The target is glutaredoxin-C13 from Arabidopsis thaliana: MDKVMRMSSEKGVVIFTKSSCCLCYAVQILFRDLRVQPTIHEIDNDPDCREIEKALLRLGCSTAVPAVFVGGKLVGSTNEVMSLHLSGSLVPLIKPYQSILY

The starting antibody Fv, numbered sequentially along each chain, is: VH: EVQLVESGGGLVKPGGSLKLSCAASGFTFSDYWMSWVRQTPEKRLELVAHIEFDDSNKYYPDTVKGRFTISRDNAKNTLYLQMSSLKSEDTAMYYCTRVQGQLNPLDYWGQGTTLTVSS VL: DIVMTQSHKFMSTSVGDRVSITCKASQDIGIWVAWYQQRPGQSPKLLIYSNAIRHTGVPDRFTGSGSGTDFTFTISSVQAEDLAVYYCQQALNNLLTFGGGTKLEIK

Co-folded model of the target and the binder:
């Protein structure tokens, strides 16, 4: 738990991913299209991968990955992020972290 | 099926004490934060106590701080609320609730147990 | 404490109408609001969390919108079973606070 809290506390948008997760890739593309450069924690190579997954589920994620944090607070997994985007709630949340990078 | 069953409510005189219990089933109890929420006769909802995964992190509003104690027994899948120095303002329906982790919605509610504090 | 205010205690509507219930937070709470339905004689039931996300099994006619301090809960086509009290709740921090409730009456 403490490891996940430290990893998720970074400024801006933080996404926990696995390399085999196609929905993780879709979520990353969404943030890039919204002009946000997320910090990616790919947990496949972490020796604590299983414990990180358990911690993400206990924090309220519907699936362990993708797990999205904005400003250090959990937003959720794919369903939560997409629901927020379609409702127009995602952009106001991430606006402080948007950049003008190409 | 997620179930939360409260018990222990009743009639108590001002200054008295009472302990509520909530039996949880249908989910891994130790993986969830839990809360007690009360509904007053005026139908207002008020957080009474909030507890994370174990007894280490507990939160109370000022209205009950020092008088109420939330606790949990993860081995027995049971949530508790010890209430003391009861006041007439504590008269309410008390709900056991499950918290969806750090997102903080109360995704399941029990049926409630009634506390009446009256002379 | 974050105060949640629902300015309308009562609202009257008819089956098939669109109805919106408002909630105002005393400070910026981002998207961190939840909405509950309490039908007569029942416990509250989670409908919406994180402003716009429907809880499992909640019909599409229930939606949430807003951000910051001003939030709206909308029923797009009211059904007879939607007779209930609706509560907003701030979910930003662990000292959860609720609005005073808005009772929806079906004409």
């Amino acid at each position: 738990m403490d490891k996940v809290m430290r990893m998720s506390s970074e400024k801006g948008v933080v996404i926990f991913t696995k390399s085999s997760c196609c929905l993780c890739y879709a979520v990353q593309i969404l943030f890039r299209d919204l002009r946000v450069q997320p910090t990616i924690h790919e947990i496949d190579n972490d020796p604590d991968c299983r414990e990180i997954e358990k911690a993400l589920l206990r924090l309220g994620c519907s699936t362990a990955v993708p797990a999205v944090f904005v400003g250090g607070k959990l937003v959720g997994s794919t369903n939560e992020v997409m629901s927020l985007h379609l409702s127009g709630s995602l952009v106001p949340l991430i606006k402080p972290y948007q950049s003008i990078l190409y | 099926e997620v179930q939360l069953v409260e018990s222990g409510g009743g009639l108590v005189k001002p200054g008295g004490s009472l302990k509520l219990s909530c039996a949880a089933s249908g989910f891994t109890f130790s993986d969830y934060w839990m809360s007690w929420v009360r509904q007053t006769p005026e139908k207002r909802l008020e957080l009474v106590a909030h507890i994370e995964f174990d007894d280490s992190n507990k939160y109370y509003p000022d209205t009950v701080k020092g008088r109420f104690t939330i606790s949990r027994d993860n081995a027995k899948n049971t949530l508790y609320l010890q209430m003391s120095s009861l006041k007439s303002e504590d008269t309410a329906m008390y709900y056991c609730t499950r918290v969806q982790g750090q997102l903080n919605p109360l995704d399941y509610w029990g049926q409630g147990t009634t506390l009446t504090v009256s002379s | 404490d974050i105060v949640m205010t629902q300015s309308h205690k009562f609202m009257s509507t008819s089956v098939g109408d669109r109805v919106s219930i408002t909630c105002k937070a005393s400070q910026d709470i981002g998207i961190w609001v939840a909405w509950y339905q309490q039908r007569p004689g029942q416990s509250p039931k989670l409908l919406i969390y994180s402003n716009a996300i429907r809880h499992t099994g909640v019909p599409d006619r229930f939606t949430g919108s807003g951000s910051g301090t001003d939030f709206t809960f909308t029923i797009s086509s009211v059904q007879a079973e939607d007779l209930a009290v609706y509560y907003c709740q701030q979910a930003l921090n662990n000292l959860l606070t609720f609005g005073g409730g808005t009772k929806l009456e079906i004409k």

All structures and outcomes here are computed predictions, and none has been checked by experiment.

The first mutant changes heavy-chain phenylalanine 53 to tryptophan and light-chain isoleucine 53 to phenylalanine, and predicted binding goes down. In CDR-H2, the larger ring meets the same target residues as before, Met1 and Arg58. In CDR-L2, the new phenylalanine keeps the target's Glu80 but trades its greasy Leu84 for polar Asn79. Light-chain Trp32 gains a hydrogen bond to the backbone of target Leu74, yet both it and heavy-chain Leu103 leave target Val75. Lost hydrophobic packing may be the cost, though neither mutation can be blamed alone. The starting design remains the baseline.

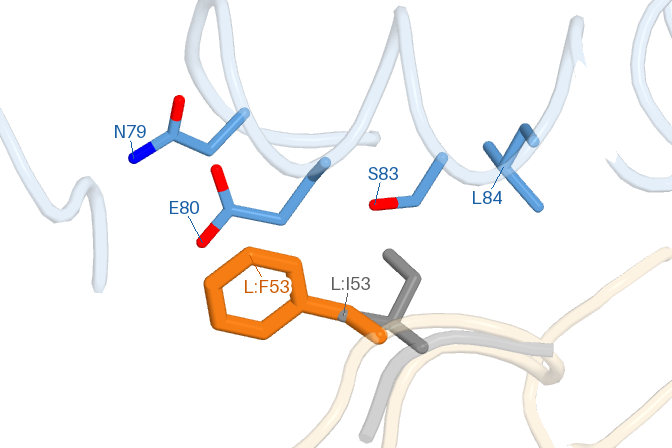
Light-chain isoleucine 53 to phenylalanine, with the old side chain in gray, the new one in orange, and target Asn79, Glu80, Ser83 and Leu84 in blue. In every panel, a dashed line is a polar contact in that particular model; the discussion ignores those that don't recur across predictions.

Changing light-chain asparagine 51 to leucine on its own is a predicted setback. The asparagine hydrogen-bonds to the target's Ser89, whereas leucine has no polar group to offer and only grazes Ser89 and Leu84. Light-chain Ile53 also slips off target Leu84, and heavy-chain Leu103 off target Val75. In this setting, nothing seems to repay the lost bond.

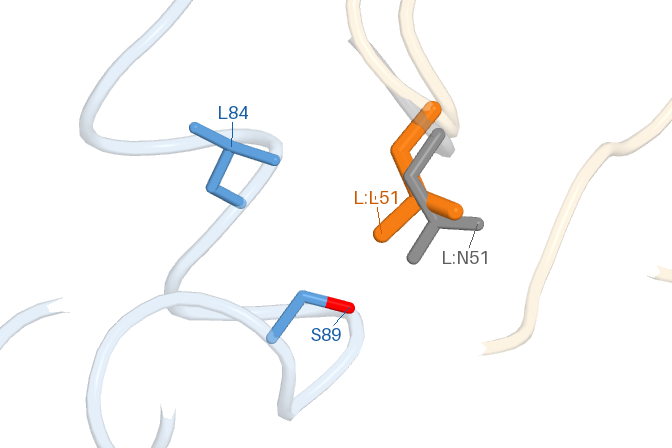
Light-chain asparagine 51 to leucine, beside target Leu84 and Ser89.

The mutant with heavy-chain glycine 101 to arginine and light-chain tryptophan 32 to aspartate will presumably bind far more weakly than the baseline. No reliable bound structure emerges, so only the old contacts offer clues. The glycine, in CDR-H3, lies close to target Arg58 and Leu59, where an arginine could add crowding and charge repulsion. The tryptophan, in CDR-L1, covers target Lys73 and Val75, which a small, charged aspartate could hardly do. Either change might be responsible.

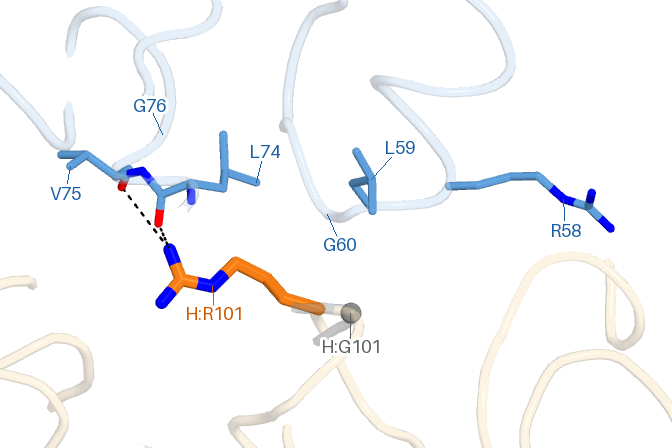
Heavy-chain glycine 101 to arginine, near target Arg58, Leu59 and Gly60.

When light-chain asparagine 51 to leucine is paired with light-chain isoleucine 53 to phenylalanine, predicted recognition of the target is better. Leu51 again gives up the hydrogen bond to target Ser89, but Phe53 now spreads across target Glu80, Ser83 and Leu84, as a flat ring can along a helix. Heavy-chain Gln102 and light-chain Trp32 gain hydrogen bonds to the target backbone at Gly72 and Leu74, respectively, and Trp32 reaches target Leu93. These gains apparently outweigh the losses, which include light-chain Tyr49's bond to target Glu80. Since Leu51 alone was a setback, the phenylalanine evidently helps in its company. This double mutant becomes the baseline.

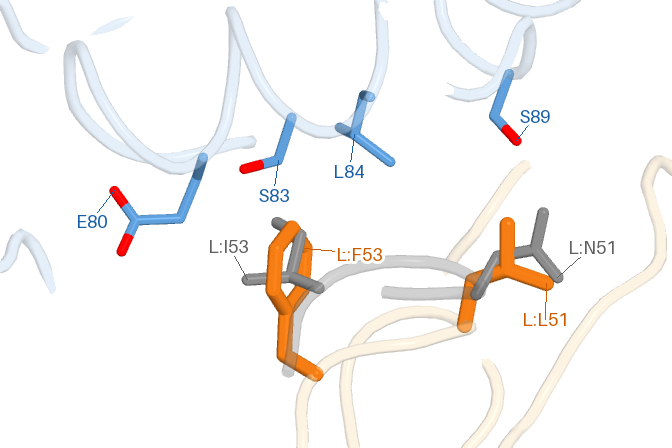
Light-chain asparagine 51 to leucine and isoleucine 53 to phenylalanine, with target Glu80, Ser83, Leu84 and Ser89.

With light-chain glycine 30 changed to serine, the target is predicted to be engaged far worse than by the baseline. Both residues merely brush target Leu93, but light-chain Trp32 loses its bond to the backbone of target Leu74, and the backbone of light-chain Leu92 loses its bond to target Lys73. Glycine can adopt backbone angles that other residues resist, so it may be shaping CDR-L1 for its neighbors.

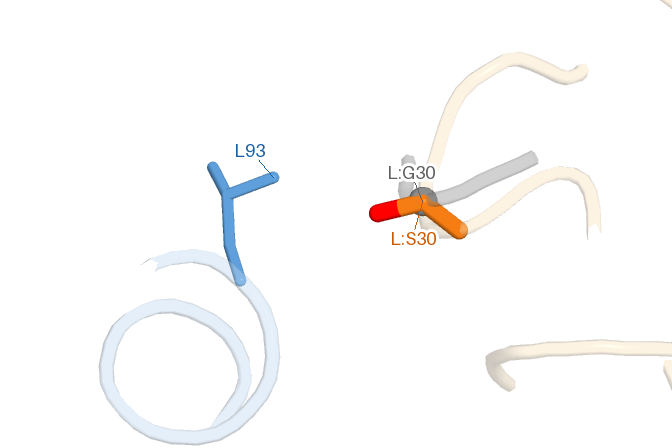
Light-chain glycine 30 to serine, near target Leu93.

Relative to the baseline, light-chain isoleucine 31 to methionine probably binds much worse. The isoleucine rests against target Leu84 and Leu93, while the mutant cannot be placed on the target with confidence. Methionine is also hydrophobic, but it is longer and more flexible, which suggests that this patch needs a compact, branched shape.

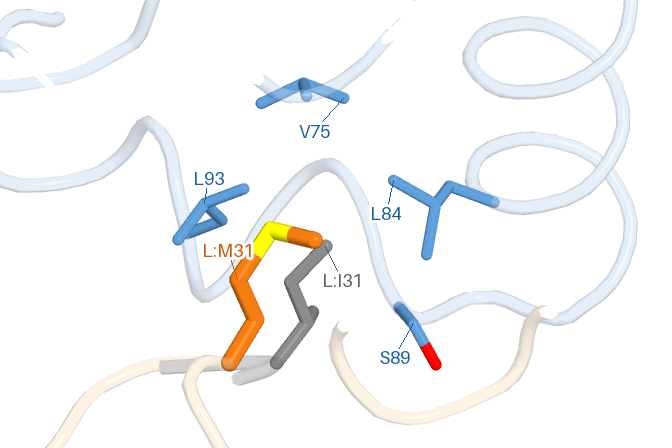
Light-chain isoleucine 31 to methionine, among target Val75, Leu84, Ser89 and Leu93.

Predicted binding falls with heavy-chain glycine 101 to leucine. The leucine packs against target Leu59, which the glycine only skimmed, and heavy-chain Gln102 and light-chain Trp32 pick up some packing too. However, Gln102 loses its hydrogen bonds to the backbone of target Leu59 and Leu74, and Trp32 loses its own to Leu74. Bulk here seems to push the loop out of register, a reading also consistent with the earlier arginine mutant.

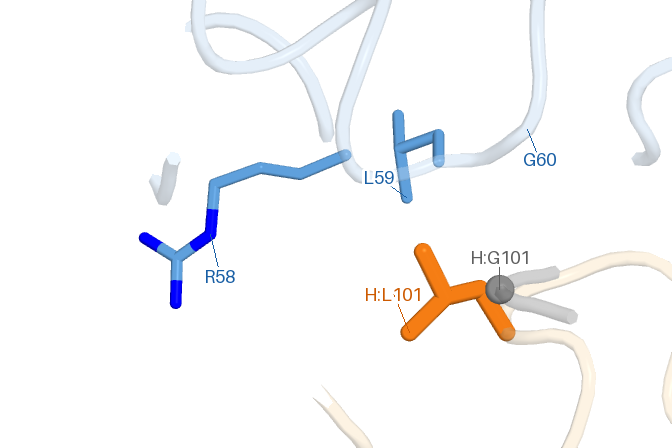
Heavy-chain glycine 101 to leucine, next to target Arg58, Leu59 and Gly60.

Changing heavy-chain aspartate 31 to tryptophan together with light-chain leucine 92 to glutamate is a large predicted setback. The mutant yields no dependable pose. In the baseline, the aspartate in CDR-H1 lies against target Arg58 and forms a salt bridge that tryptophan cannot make. The leucine, in CDR-L3, bonds to target Lys73 through its backbone, which glutamate could in principle also do. The missing salt bridge is a plausible cause, but the two effects are not separated.

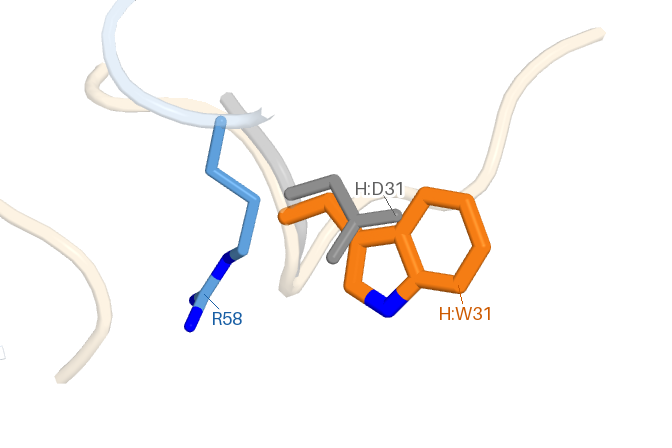
Heavy-chain aspartate 31 to tryptophan, overlaid on the earlier design's pose beside target Arg58.

The mutant that returns light-chain leucine 51 to asparagine and changes light-chain leucine 96 to isoleucine is expected to bind far more weakly than the baseline. It too lacks a trustworthy pose. Leu51 has only a glancing contact with target Ser89, and Leu96 has no steady contact at all, so the contacts do not explain the drop. The baseline keeps both leucines.

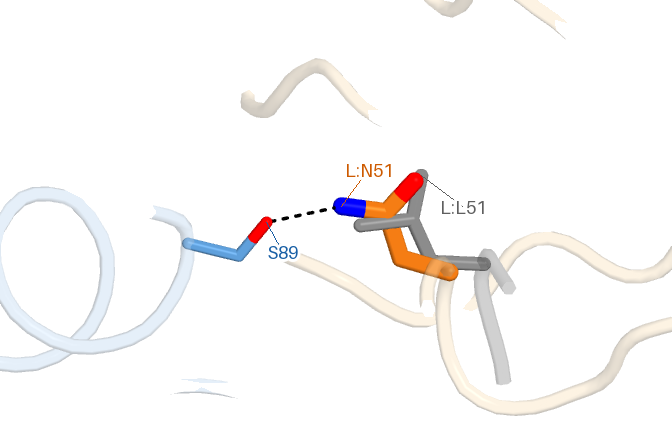
Light-chain leucine 51 to asparagine, near target Ser89.

In the mutant with light-chain alanine 52 to leucine, modelled recognition of the target improves. The alanine makes no lasting contact, whereas the longer leucine reaches target Leu84 and joins light-chain Ile31 and Phe53 around it. Covering more of this hydrophobic side chain while preserving the other contacts likely explains the gain. The mutation enters the baseline.

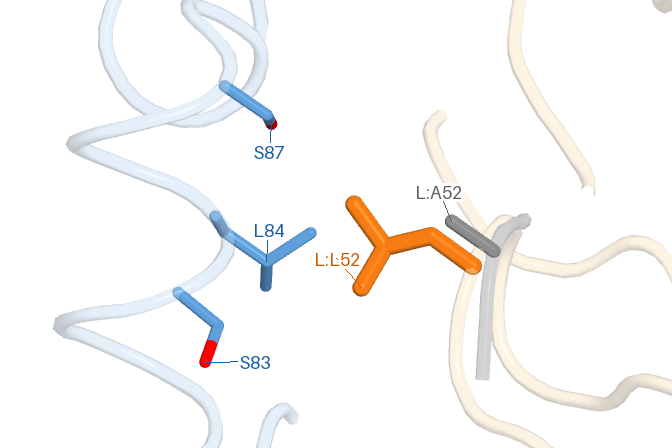
Light-chain alanine 52 to leucine, facing target Ser83, Leu84 and Ser87.

With heavy-chain proline 105 changed to alanine, the model has the target engaged better than by the baseline. Neither residue touches the target consistently, but heavy-chain Gln102 now packs against target Leu74. Removing proline's ring may let CDR-H3 settle more closely, an indirect effect. This mutant is the new baseline.

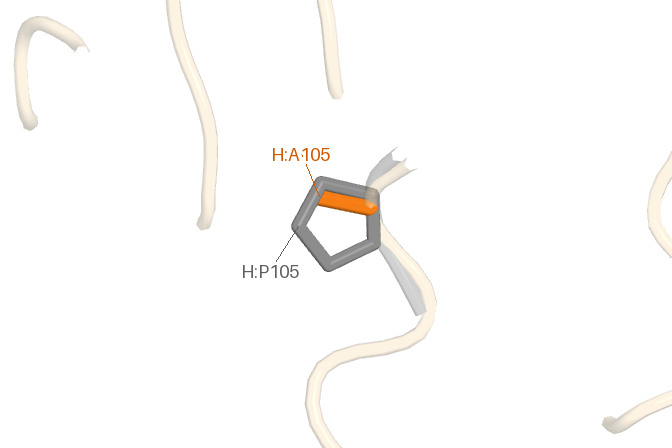
Heavy-chain proline 105 to alanine, with no target residue near enough to be shown.

Relative to the baseline, light-chain leucine 92 to glycine probably binds about the same. The position's backbone hydrogen bond to target Lys73 fades to a slight touch, and heavy-chain Gln102 stops packing on that lysine. These contacts appear dispensable when the rest of the interface holds. The baseline retains the leucine.

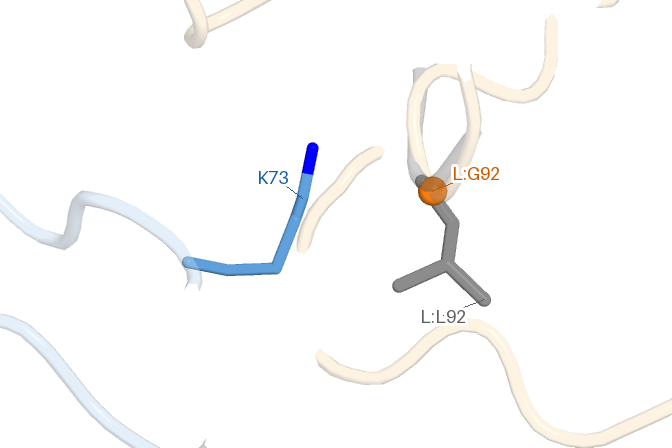
Light-chain leucine 92 to glycine, beside target Lys73.

With light-chain phenylalanine 53 to leucine, computed binding declines. The leucine keeps target Glu80 but not Ser83 or Leu84, and heavy-chain Gln102 loses its bond to target Gly72 and its packing on target Lys73. As with the original isoleucine, an aliphatic side chain seems to cover less of this helix than the ring does.

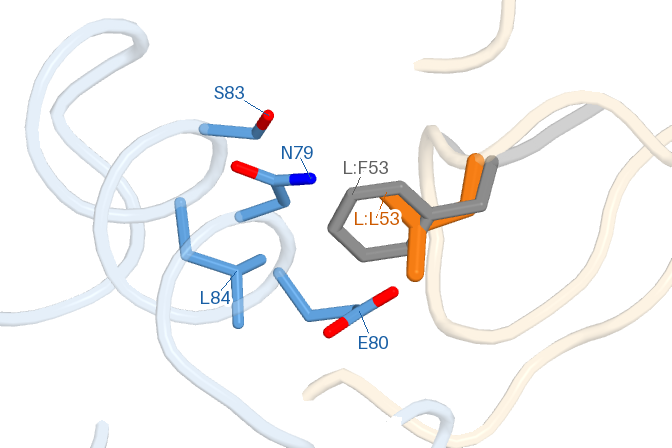
Light-chain phenylalanine 53 to leucine, with target Asn79, Glu80, Ser83 and Leu84.

Heavy-chain phenylalanine 53 to tyrosine, combined with heavy-chain asparagine 104 to alanine, is a predicted setback. The tyrosine keeps target Met1 and Arg58 and adds a hydrogen bond to the Arg58 backbone, but loses the phenylalanine's contact with target Leu59. Position 104, in CDR-H3, only skims target Lys73 either way. The new bond may not repay the lost packing, or the asparagine may have been supporting its loop.

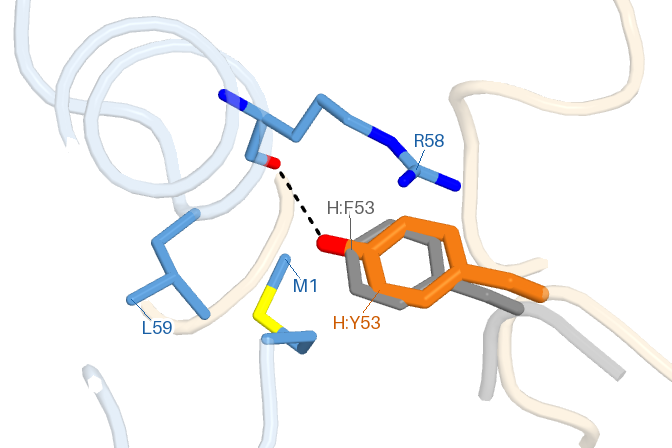
Heavy-chain phenylalanine 53 to tyrosine, near target Met1, Arg58 and Leu59.

The heavy-chain glutamine 102 to phenylalanine mutant will presumably bind far more weakly than the baseline. Its own backbone keeps the hydrogen bonds to target Leu59 and Lys73, and the ring nestles among target Met5, Leu59, Phe69 and Leu74. Gone, however, are the glutamine side chain's bonds to the backbone of target Gly72 and Leu74. Even in these hydrophobic surroundings, the target's backbone groups seem to need a polar partner.

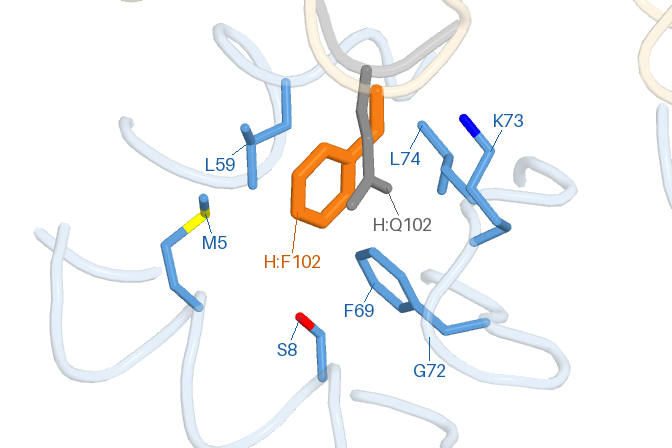
Heavy-chain glutamine 102 to phenylalanine, among target Met5, Leu59, Phe69, Gly72, Lys73 and Leu74.

The best design overall carries light-chain asparagine 51 to leucine, alanine 52 to leucine and isoleucine 53 to phenylalanine, plus heavy-chain proline 105 to alanine. It has a confidently modelled interface and is predicted to bind far better than the starting design.

Its sequence is: VH: EVQLVESGGGLVKPGGSLKLSCAASGFTFSDYWMSWVRQTPEKRLELVAHIEFDDSNKYYPDTVKGRFTISRDNAKNTLYLQMSSLKSEDTAMYYCTRVQGQLNALDYWGQGTTLTVSS VL: DIVMTQSHKFMSTSVGDRVSITCKASQDIGIWVAWYQQRPGQSPKLLIYSLLFRHTGVPDRFTGSGSGTDFTFTISSVQAEDLAVYYCQQALNNLLTFGGGTKLEIK

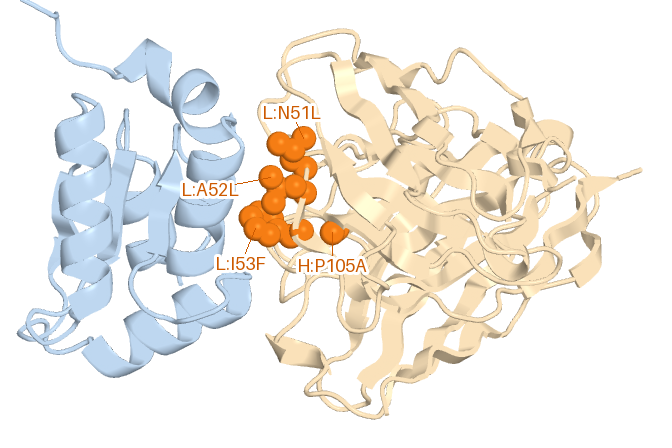
The whole final complex, with the target in pale blue, the binder in pale orange and the side chains that differ from the start as orange spheres.

Along the target's Gly72 to Val75, the predictions favor a binder that satisfies the backbone, with a polar glutamine at heavy-chain 102 and a broad tryptophan at light-chain 32. Around target Leu84, they favor well-fitted hydrophobic side chains on the light chain: isoleucine at 31, leucine at 52, and phenylalanine at 53 accompanied by leucine at 51. Near target Arg58, the best model keeps an acidic residue at heavy-chain 31 and phenylalanine at heavy-chain 53, though neither was varied alone.

The predictions also favor glycine at light-chain 30 and heavy-chain 101, and alanine over proline at heavy-chain 105, probably for the sake of loop shape, while light-chain 92 tolerates losing its side chain. They argue against enlarging those glycines, putting methionine at light-chain 31, or buying extra packing at the price of hydrogen bonds to the target's backbone.